# Designing a minibinder against an Iodobacter MmcQ/YjbR family protein

The target is an MmcQ/YjbR family DNA-binding protein from Iodobacter.

Target sequence: MDIEATKNYCRSLAGASEKVFAAPANIHVFYVGDKQFAWFKTSQPEQGRLSIRSAAERFLELTDQEGIKPARYMQRFHWISISDLTSKESGFIRMLIDESYQKAFSNLTKKTQKNIKPVNS

Starting minibinder sequence: QRRRRLSAAEKEALTERILEAFKRAAASGGAGASSAAEAEAVAGLTPEEQQIVRIMDPQMMDGIMEILAEKGEEFSESNVRREVAEILGQ

Modelled complex:
């Protein structure tokens, strides 16, 4: 999936916000409420590398796939990193982002959830 | 069982105290560490690691509170610092 298209997809999710952190971390972070659901590396090497939270039961399966590894610093929380987004099918990447977003959303207070999605969707 | 949630300000303040503890321990070469595990945890953090800890703090502190509660351990600065060191692979 194209890196900018992937960022636009994250940006389109209900209640999504973002912040860019400069050197030394060089990451672009997407949030829902106060919860993070996607990180993009903004520097070389691996510029555009996506990190997202996986379901605990899918973590080993996903990290066994080519180009998917445990996220640096965050493997205890079952975060995975995808080194080359352009080598992956867009439906697959969107599904992973949706899962990470839903996990982050589910960890918000019910009041915050209702403020973001006021109708049963 | 979950304790009362920390506010964003409380999480940020705790994160800064943890980072300062790493800096003090690295400057002293681990003098005053009470255990071998603690001495290893005081090797100091790179500027990147320090920024990552600050960026992670909203989710990291919630996760650490849950880990400590499941272990039956107190939410203390030393226990939190140990968990941060494990997250960073130290």
């Amino acid at each position: 999936m194209d890196i900018e298209a992937t960022k636009n997809y994250c940006r389109s999710l209900a209640g999504a916000s973002e912040k860019v952190f400069a050197a030394p971390a060089n990451i672009h972070v997407f949030y829902v409420g106060d919860k993070q659901f996607a990180w993009f590396k903004t520097s070389q090497p691996e510029q555009g590398r996506l990190s997202i939270r996986s379901a605990a039961e899918r973590f080993l399966e996903l990290t066994d796939q080519e180009g998917i590894k445990p996220a640096r610093y965050m493997q205890r929380f079952h975060w995975i990193s995808i080194s080359d987004l352009t080598s992956k099918e867009s439906g697959f990447i969107r599904m992973l982002i949706d899962e990470s977003y839903q996990k982050a959303f589910s960890n918000l207070t019910k009041k915050t959830q209702k403020n973001i999605k006021p109708v049963n969707s | 069982q979950r304790r009362r949630r920390l506010s964003a300000a409380e999480k940020e303040a705790l994160t800064e105290r943890i980072l300062e503890a790493f800096k003090r321990a690295a400057a002293s070469g681990g003098a005053g560490a009470s255990s071998a595990a603690e001495a290893e945890a005081v090797a100091g953090l790179t500027p990147e690691e320090q920024q990552i800890v600050r960026i992670m703090d909203p989710q990291m502190m919630d996760g650490i509170m849950e880990i400590l509660a499941e272990k039956g351990e107190e939410f203390s600065e030393s226990n939190v610092r140990r968990e941060v060191a494990e997250i960073l692979g130290q």

All structures and changes in binding described here come from computation, not from experiment.

## Positions along binder helices 3 and 4

Trial 1 changes Met60 to Phe and Ile67 to Glu, both in the binder's helix 3, and the predicted effect is negative. One mutation replaces a flexible hydrophobic side chain with a rigid ring, and the other replaces a hydrophobic side chain with a charge. Neither the starting design nor this variant has a reliable placement on the target, so there are no contacts to explain the difference. The starting design remains the running best.

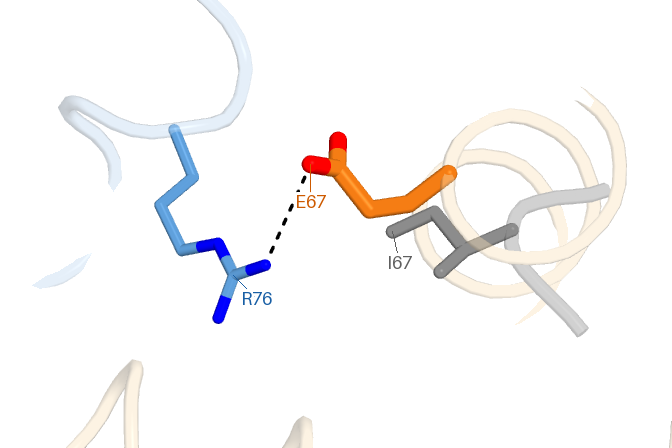
Ile67 to Glu with target Arg76, showing the old side chain in gray, the new one in orange and the target's residues in blue. Dashes in these pictures mark polar contacts in a single prediction; the text follows the consensus of the predictions, so the two can differ.

Trial 2 pairs Glu49 to Ile with Ile67 to Glu, and it scores below the starting design. In effect, an acid and an isoleucine trade places along helix 3, leaving the net charge unchanged. The binder's position is still uncertain, and neither mutation can be blamed individually.

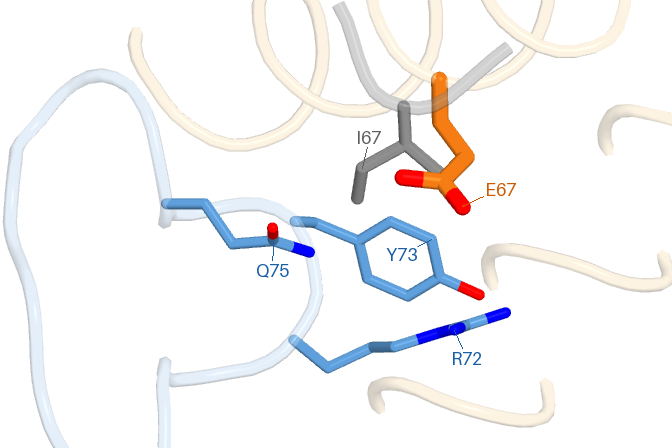
Ile67 to Glu with target Arg72, Tyr73 and Gln75, the old binder superimposed on the new pose.

In trial 3, Glu48 to Ala and Gln51 to Phe give a poorer predicted binder. The first turn of helix 3 loses a charge and a polar amide and gains an aromatic ring. A greasier surface helps only if it meets a matching patch, and no dependable binding arrangement emerges here.

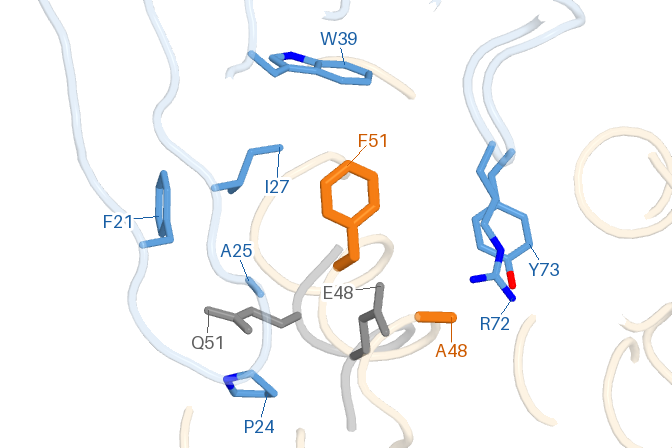
Gln51 to Phe and Glu48 to Ala, with target residues including Pro24, Ala25 and Arg72.

Trial 4 makes Ile55 to Phe in helix 3 and Leu88 to Phe in helix 4, and the result is expected to be a weaker binder. Both positions stay hydrophobic but become bulkier. The docking is again too uncertain to show whether either ring clashes or simply finds no partner.

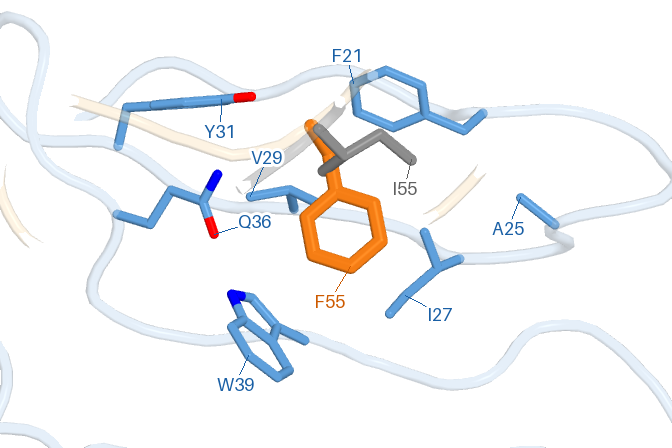
Ile55 to Phe, with target residues including Phe21, Ile27 and Trp39.

With Gly63 to Phe and Glu83 to Leu, trial 5 also scores below the start. It adds a large ring where helix 3 had no side chain and removes an acid from helix 4. The model still cannot place the binder with confidence, so the cause is unclear.

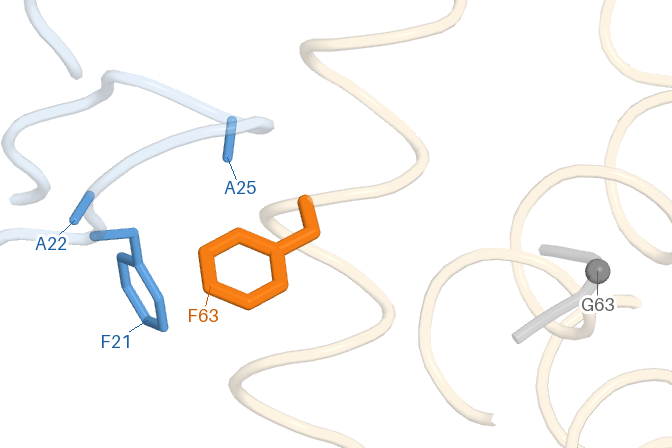
Gly63 to Phe with target Phe21, Ala22 and Ala25, the old binder overlaid on the new pose.

Trial 6 combines Gln51 to Leu with Ile67 to Lys, and the predicted effect is negative. Helix 3 becomes more hydrophobic near its beginning and more positive near its end, without settling into a trustworthy position. None of the mutations tried so far is carried forward.

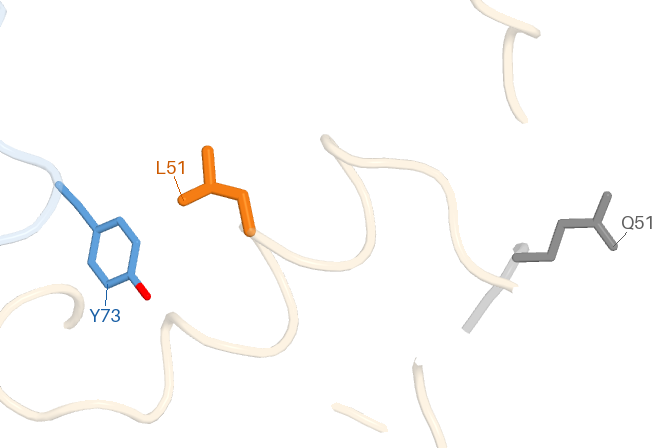
Gln51 to Leu with target Tyr73, the old binder superimposed on the new pose.

## Helix 3 and the target's loops and strands

Trial 7 changes Glu49 to Lys and Gly63 to Asp, and it scores far above the starting design. The binder now has a well-defined place on the target. Its Lys49 lies against target Tyr73, while Asp63 forms a salt bridge with target Arg53 and rests against target Phe77.

The chemistry is plausible at both sites. Lysine has a long hydrocarbon stem that can cover part of an aromatic ring, and aspartate gives the arginine a charged partner that neither glycine nor the phenylalanine of trial 5 could supply. Replacing glycine may also steady the helix. Since the mutations arrive together, their shares of the gain are unknown. Both are kept in the new running best.

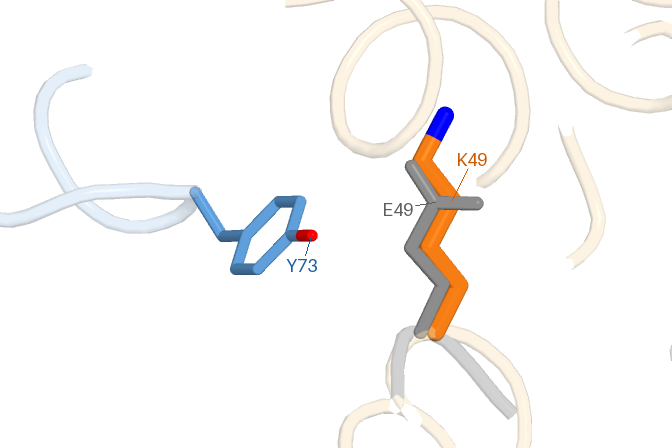
Glu49 to Lys with target Tyr73.

Trial 8 makes two conservative mutations, Ile55 to Leu and Asp62 to Glu, and is a far poorer predicted binder. In the running best, Ile55 nestles among target Phe21, Ile27 and Trp39, with a backbone hydrogen bond to target Gln36, and Asp62 forms a salt bridge with target Lys35. After the mutations, the binder no longer has a reliable placement at all.

Leucine branches at a different carbon from isoleucine, and glutamate holds its charge one carbon farther out than aspartate. The likely inference is that at least one of these sites depends on exact shape or reach, though the trial cannot say which. Both mutations are discarded.

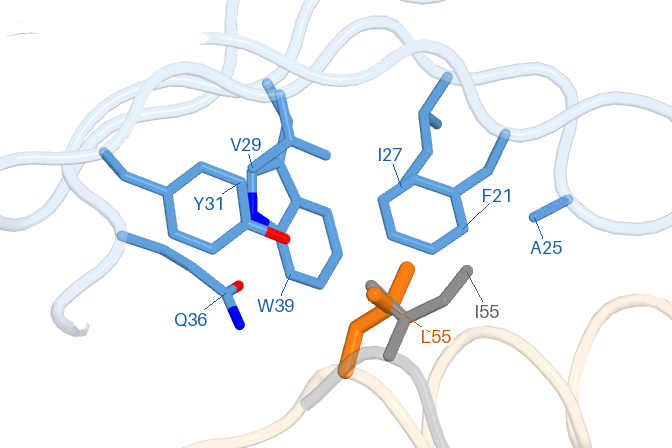
Ile55 to Leu, with target residues including Phe21, Ile27, Gln36 and Trp39.

In trial 9, Met65 to Gln is the only mutation, and the modelled interface improves. Neither side chain makes a lasting contact with the target. Elsewhere, binder Met56 gains a contact with target Tyr73, while binder Glu48 loses its salt bridge to target Arg72. A polar residue may suit this part of helix 3 better, or the helix may settle a little differently, but the contacts give no direct explanation. Gln65 joins the running best.

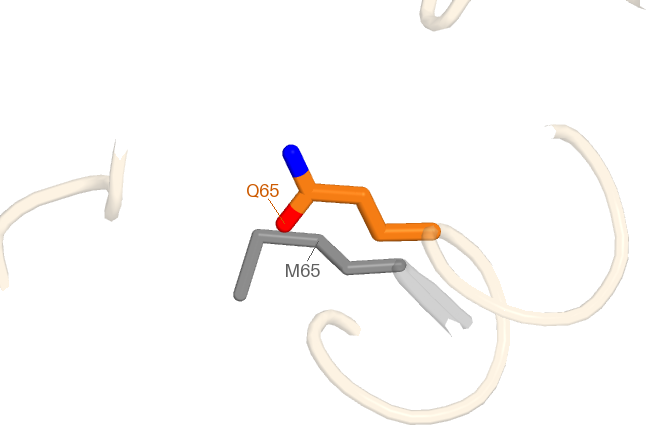
Met65 to Gln, with no target residue near enough to be drawn.

## The surface around target Tyr73, Arg76 and Phe77

Trial 10 introduces Asp57 to Leu and Ile67 to Glu, and the design is expected to be a stronger binder. Position 57 stays out of regular contact with the target in both forms. Ile67 touched target Phe77, and Glu67 keeps that contact while adding a salt bridge to target Arg76. Glutamate can do both jobs because its charge sits at the end of a short hydrocarbon stem.

Other contacts appear too: binder Glu48 recovers its salt bridge to target Arg72, binder Gln59 meets target Lys35, and binder Ile64 meets target Phe77. The new bridge at position 67 is an attractive explanation, but Leu57 could contribute by favoring the helix. Glu67 also featured in the unsuccessful trials 1 and 2, so its value may depend on the accompanying mutations or on an already established docking position. Both mutations enter the running best.

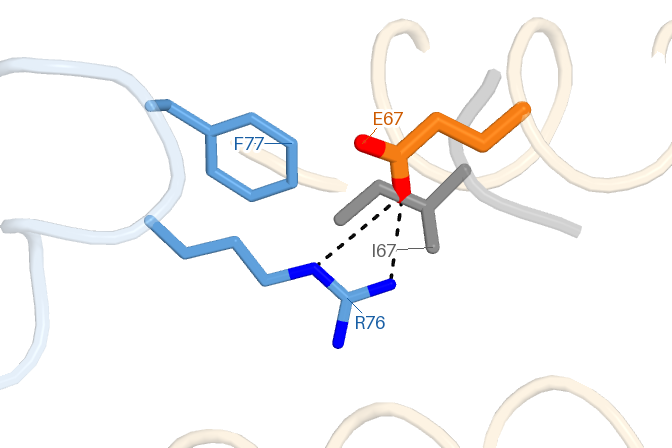
Ile67 to Glu with target Arg76 and Phe77.

Trial 11 changes Glu83 to Leu and Leu88 to Asn in helix 4, and the modelled interface deteriorates sharply. Leu83 still touches target Arg76 but cannot form the salt bridge that glutamate made. Asn88 gives up the contact that leucine had with target Tyr73. Binder Glu67 and Ile87 also lose touch with target Phe77, as does binder Gln59 with target Lys35.

The pair removes a charge next to an arginine and a hydrophobic group next to an aromatic ring. Either could account for much of the loss, and together they suggest that helix 4 is a working part of the interface. Neither is kept.

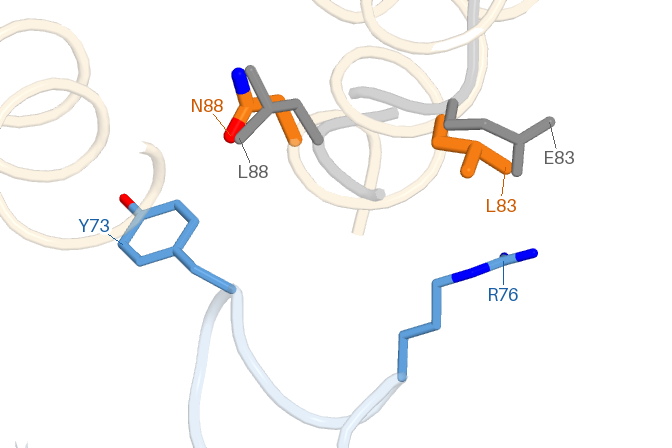
Glu83 to Leu and Leu88 to Asn, with target Tyr73 and Arg76.

For trial 12, Gln59 to Leu, the predicted effect is negative. Binder Gln59 lies against target Lys35 and Gln36 and hydrogen-bonds to the backbone of Gln36. Leucine keeps a contact with Gln36 and reaches target Met74 and Trp79, but loses the hydrogen bond and the Lys35 contact. Binder Ile52 also parts from target Trp39, and binder Ile64 from target Phe77.

New hydrophobic neighbors apparently do not make up for those losses. A hydrogen bond to the backbone is directional and may help hold the helix in register, which leucine cannot do. Gln59 stays.

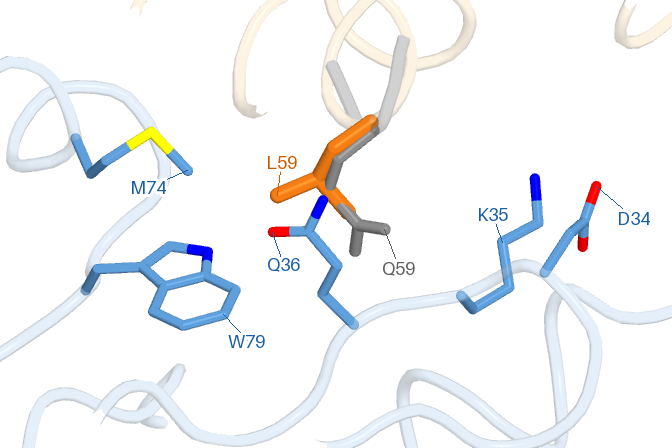
Gln59 to Leu, with target residues including Lys35, Gln36, Met74 and Trp79.

Trial 13 shortens Ile52 to Val and scores about level with the running best. Valine retains the contacts with target Trp39 and Tyr73 and loses the one with target Ala25. This suggests that the aromatic neighbors matter more, and that a smaller branched side chain can serve them adequately. With no clear gain, Ile52 is retained.

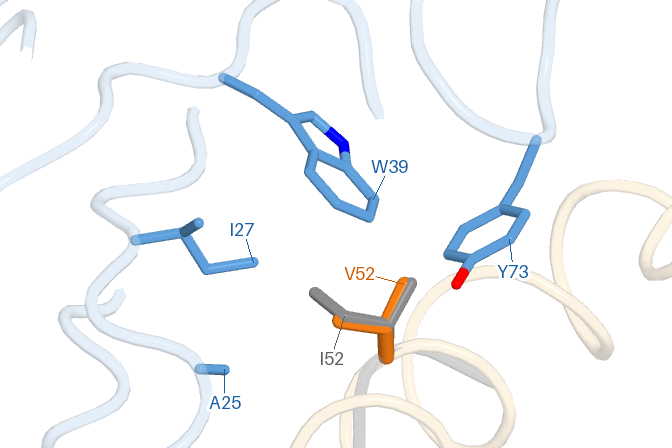
Ile52 to Val with target Ala25, Ile27, Trp39 and Tyr73.

Trial 14 combines Lys49 to Ile with Leu88 to Trp, giving a poorer predicted binder. Both positions touch target Tyr73 before and after. Binder Ile87 gains a backbone hydrogen bond to target Gln75, while binder Glu48 loses its salt bridge to target Arg72. That lost bridge is an incomplete explanation, since trial 9 improved despite the same loss. More hydrophobic bulk around the tyrosine may simply fit less well, but the two mutations cannot be separated, and both are dropped.

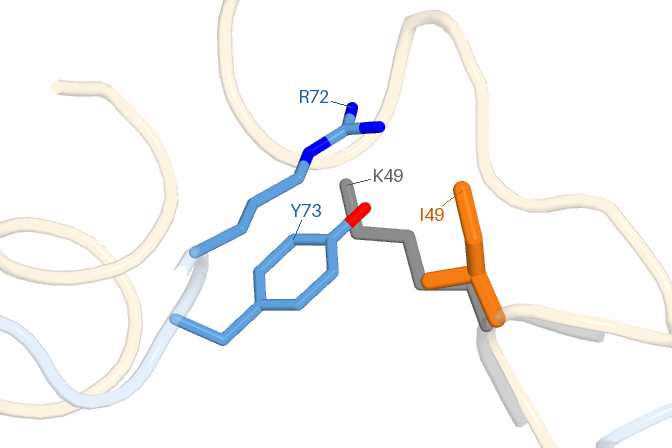
Lys49 to Ile with target Arg72 and Tyr73.

In trial 15, Ile64 to Met scores below the running best. Both side chains touch target Phe77, so the visible differences lie elsewhere. Binder Ile52 and Ile55 both lose contact with target Trp39. Binder Gln90 gains a contact with target Tyr73, and binder Lys71 is no longer close to the similarly charged target Arg76. The longer, more flexible methionine may shift helix 3 enough to loosen its fit several turns away. Ile64 stays.

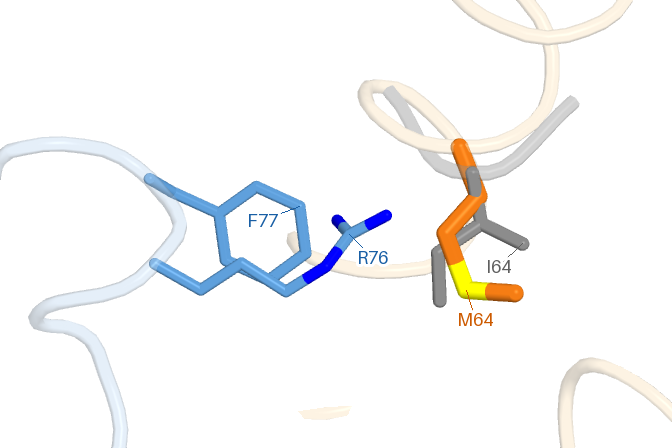
Ile64 to Met with target Arg76 and Phe77.

## The target's Pro24 loop, its basic residues and the binder's periphery

Trial 16 changes Gln51 to Ser, and the predicted effect is about neutral. Serine still sits against target Pro24 and Ala25 but lacks the hydrogen bond that glutamine made to the Ala25 backbone. Binder Ile87 also loses its contact with target Phe77. Compared with trial 12, this suggests that hydrogen bonds to the target backbone differ in importance, and that this one is dispensable. The running best keeps Gln51.

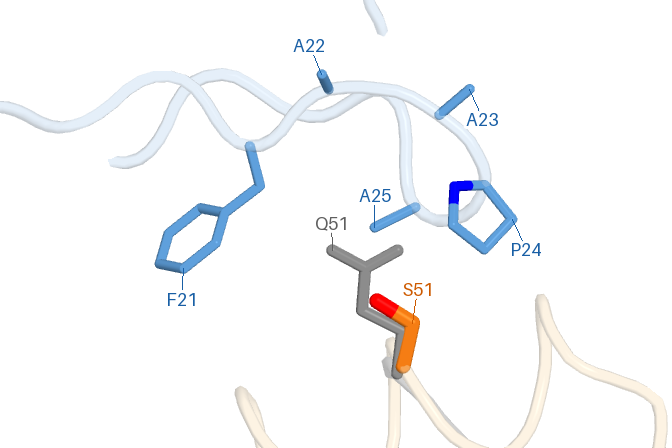
Gln51 to Ser with the target stretch from Phe21 to Ala25.

With Glu48 to Val and Asp62 to Ser, trial 17 is expected to be a weaker binder. Val48 keeps the contact with target Pro24 but cannot form a salt bridge with target Arg72. Ser62 only grazes target Lys35, where aspartate formed another salt bridge. Binder Arg5 gains a contact with target Thr109, but binder Ile52 loses target Trp39, and binder Ile64 and Glu67 lose target Phe77.

Removing acids from this positively charged surface seems to loosen the hydrophobic contacts as well. The cost cannot be divided between the two positions, and both mutations are rejected.

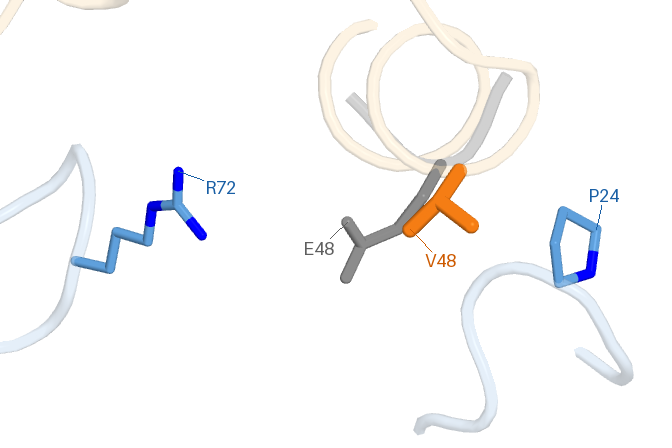
Glu48 to Val with target Pro24 and Arg72.

Trial 18 makes Asp63 to Asn and Gln90 to Ala, and the modelled interface deteriorates. Asn63 still touches target Phe77, but its link to target Arg53 becomes a neutral hydrogen bond instead of a salt bridge. At the binder's C-terminus, Ala90 loses both the contact and the hydrogen bond that glutamine made with target Gln75. Binder Ile52 loses target Trp39 and binder Gln59 loses target Lys35, although a possibly repulsive approach of binder Arg5 to Lys35 also disappears.

Asparagine is nearly the same shape as aspartate, so the result fits a preference for negative charge at position 63, in line with trials 5 and 7. The loss at position 90 could also be responsible. Neither mutation is kept.

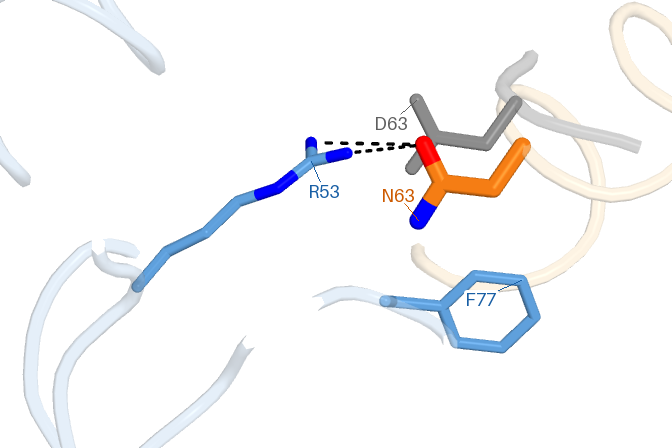
Asp63 to Asn with target Arg53 and Phe77.

Trial 19 changes Ser28 to Ala in helix 1 and leaves the prediction essentially unchanged. Neither residue has a persistent contact with the target. Alanine generally favors a helix more than serine does, but that brings no evident benefit to the interface here, and Ser28 stays.

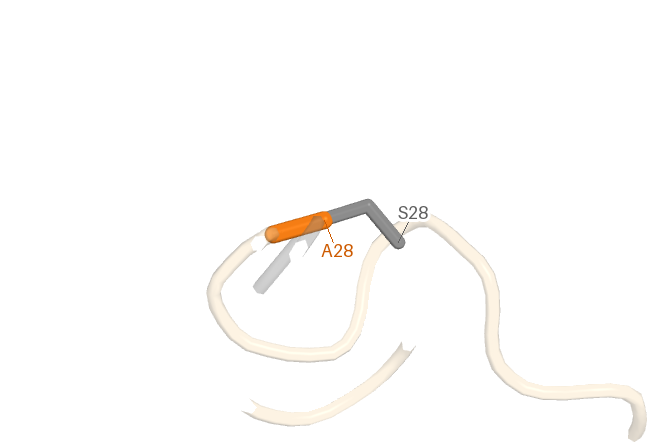
Ser28 to Ala, with no target residue close enough to be shown.

## What this target wants from a binder

The best design overall is the one from trial 10. It carries Glu49 to Lys, Asp57 to Leu, Gly63 to Asp, Met65 to Gln and Ile67 to Glu. It is a far better predicted binder than the start, and its interface is modelled with confidence.

Final sequence: QRRRRLSAAEKEALTERILEAFKRAAASGGAGASSAAEAEAVAGLTPEKQQIVRIMLPQMMDDIQEELAEKGEEFSESNVRREVAEILGQ

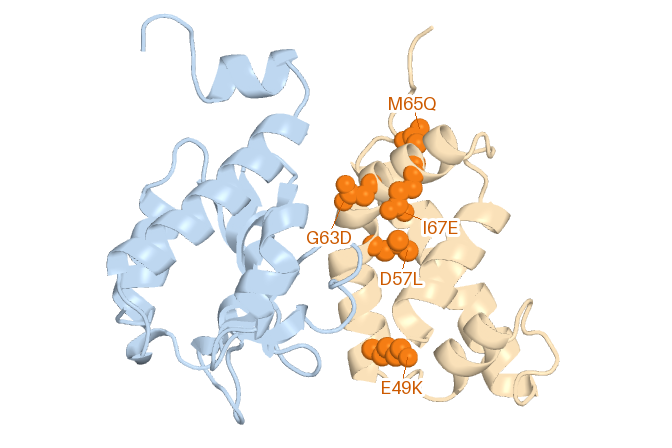
The whole final complex, with the target in pale blue, the binder in pale orange and side chains that differ from the start as orange spheres.

The predictions favor a binder whose helix 3 lays closely fitting hydrophobic side chains across the target's aromatic residues. Binder Ile52, Ile55 and Met56 meet target Trp39 and its neighbors, while binder Met60 and Ile64 meet target Phe77. Helix 4 adds Ile87 and Leu88 against target Tyr73, which binder Lys49 also touches. Isoleucine is preferred over methionine at position 64 and is the safest choice at 55, whereas 52 tolerates valine.

Around that core, the predictions favor acids facing the target's basic residues: binder Glu48 with target Arg72, Asp62 with Lys35, Asp63 with Arg53, and Glu67, Glu83 and Glu86 with Arg76. Evidence for these comes from paired mutations or, for Glu86, from the model alone. Position 59 favors glutamine, with its hydrogen bond to the target backbone, over leucine. Position 51 accepts a smaller polar residue, and Gln65 is favored over methionine despite lying outside the contacts.

The predictions argue against neutralizing the interface acids, trading the Gln59 hydrogen bond for hydrophobic contact, or adding bulk around target Tyr73. They also call for caution at binder positions 55 and 62, where a pair of seemingly harmless substitutions is enough to lose the modelled binding arrangement.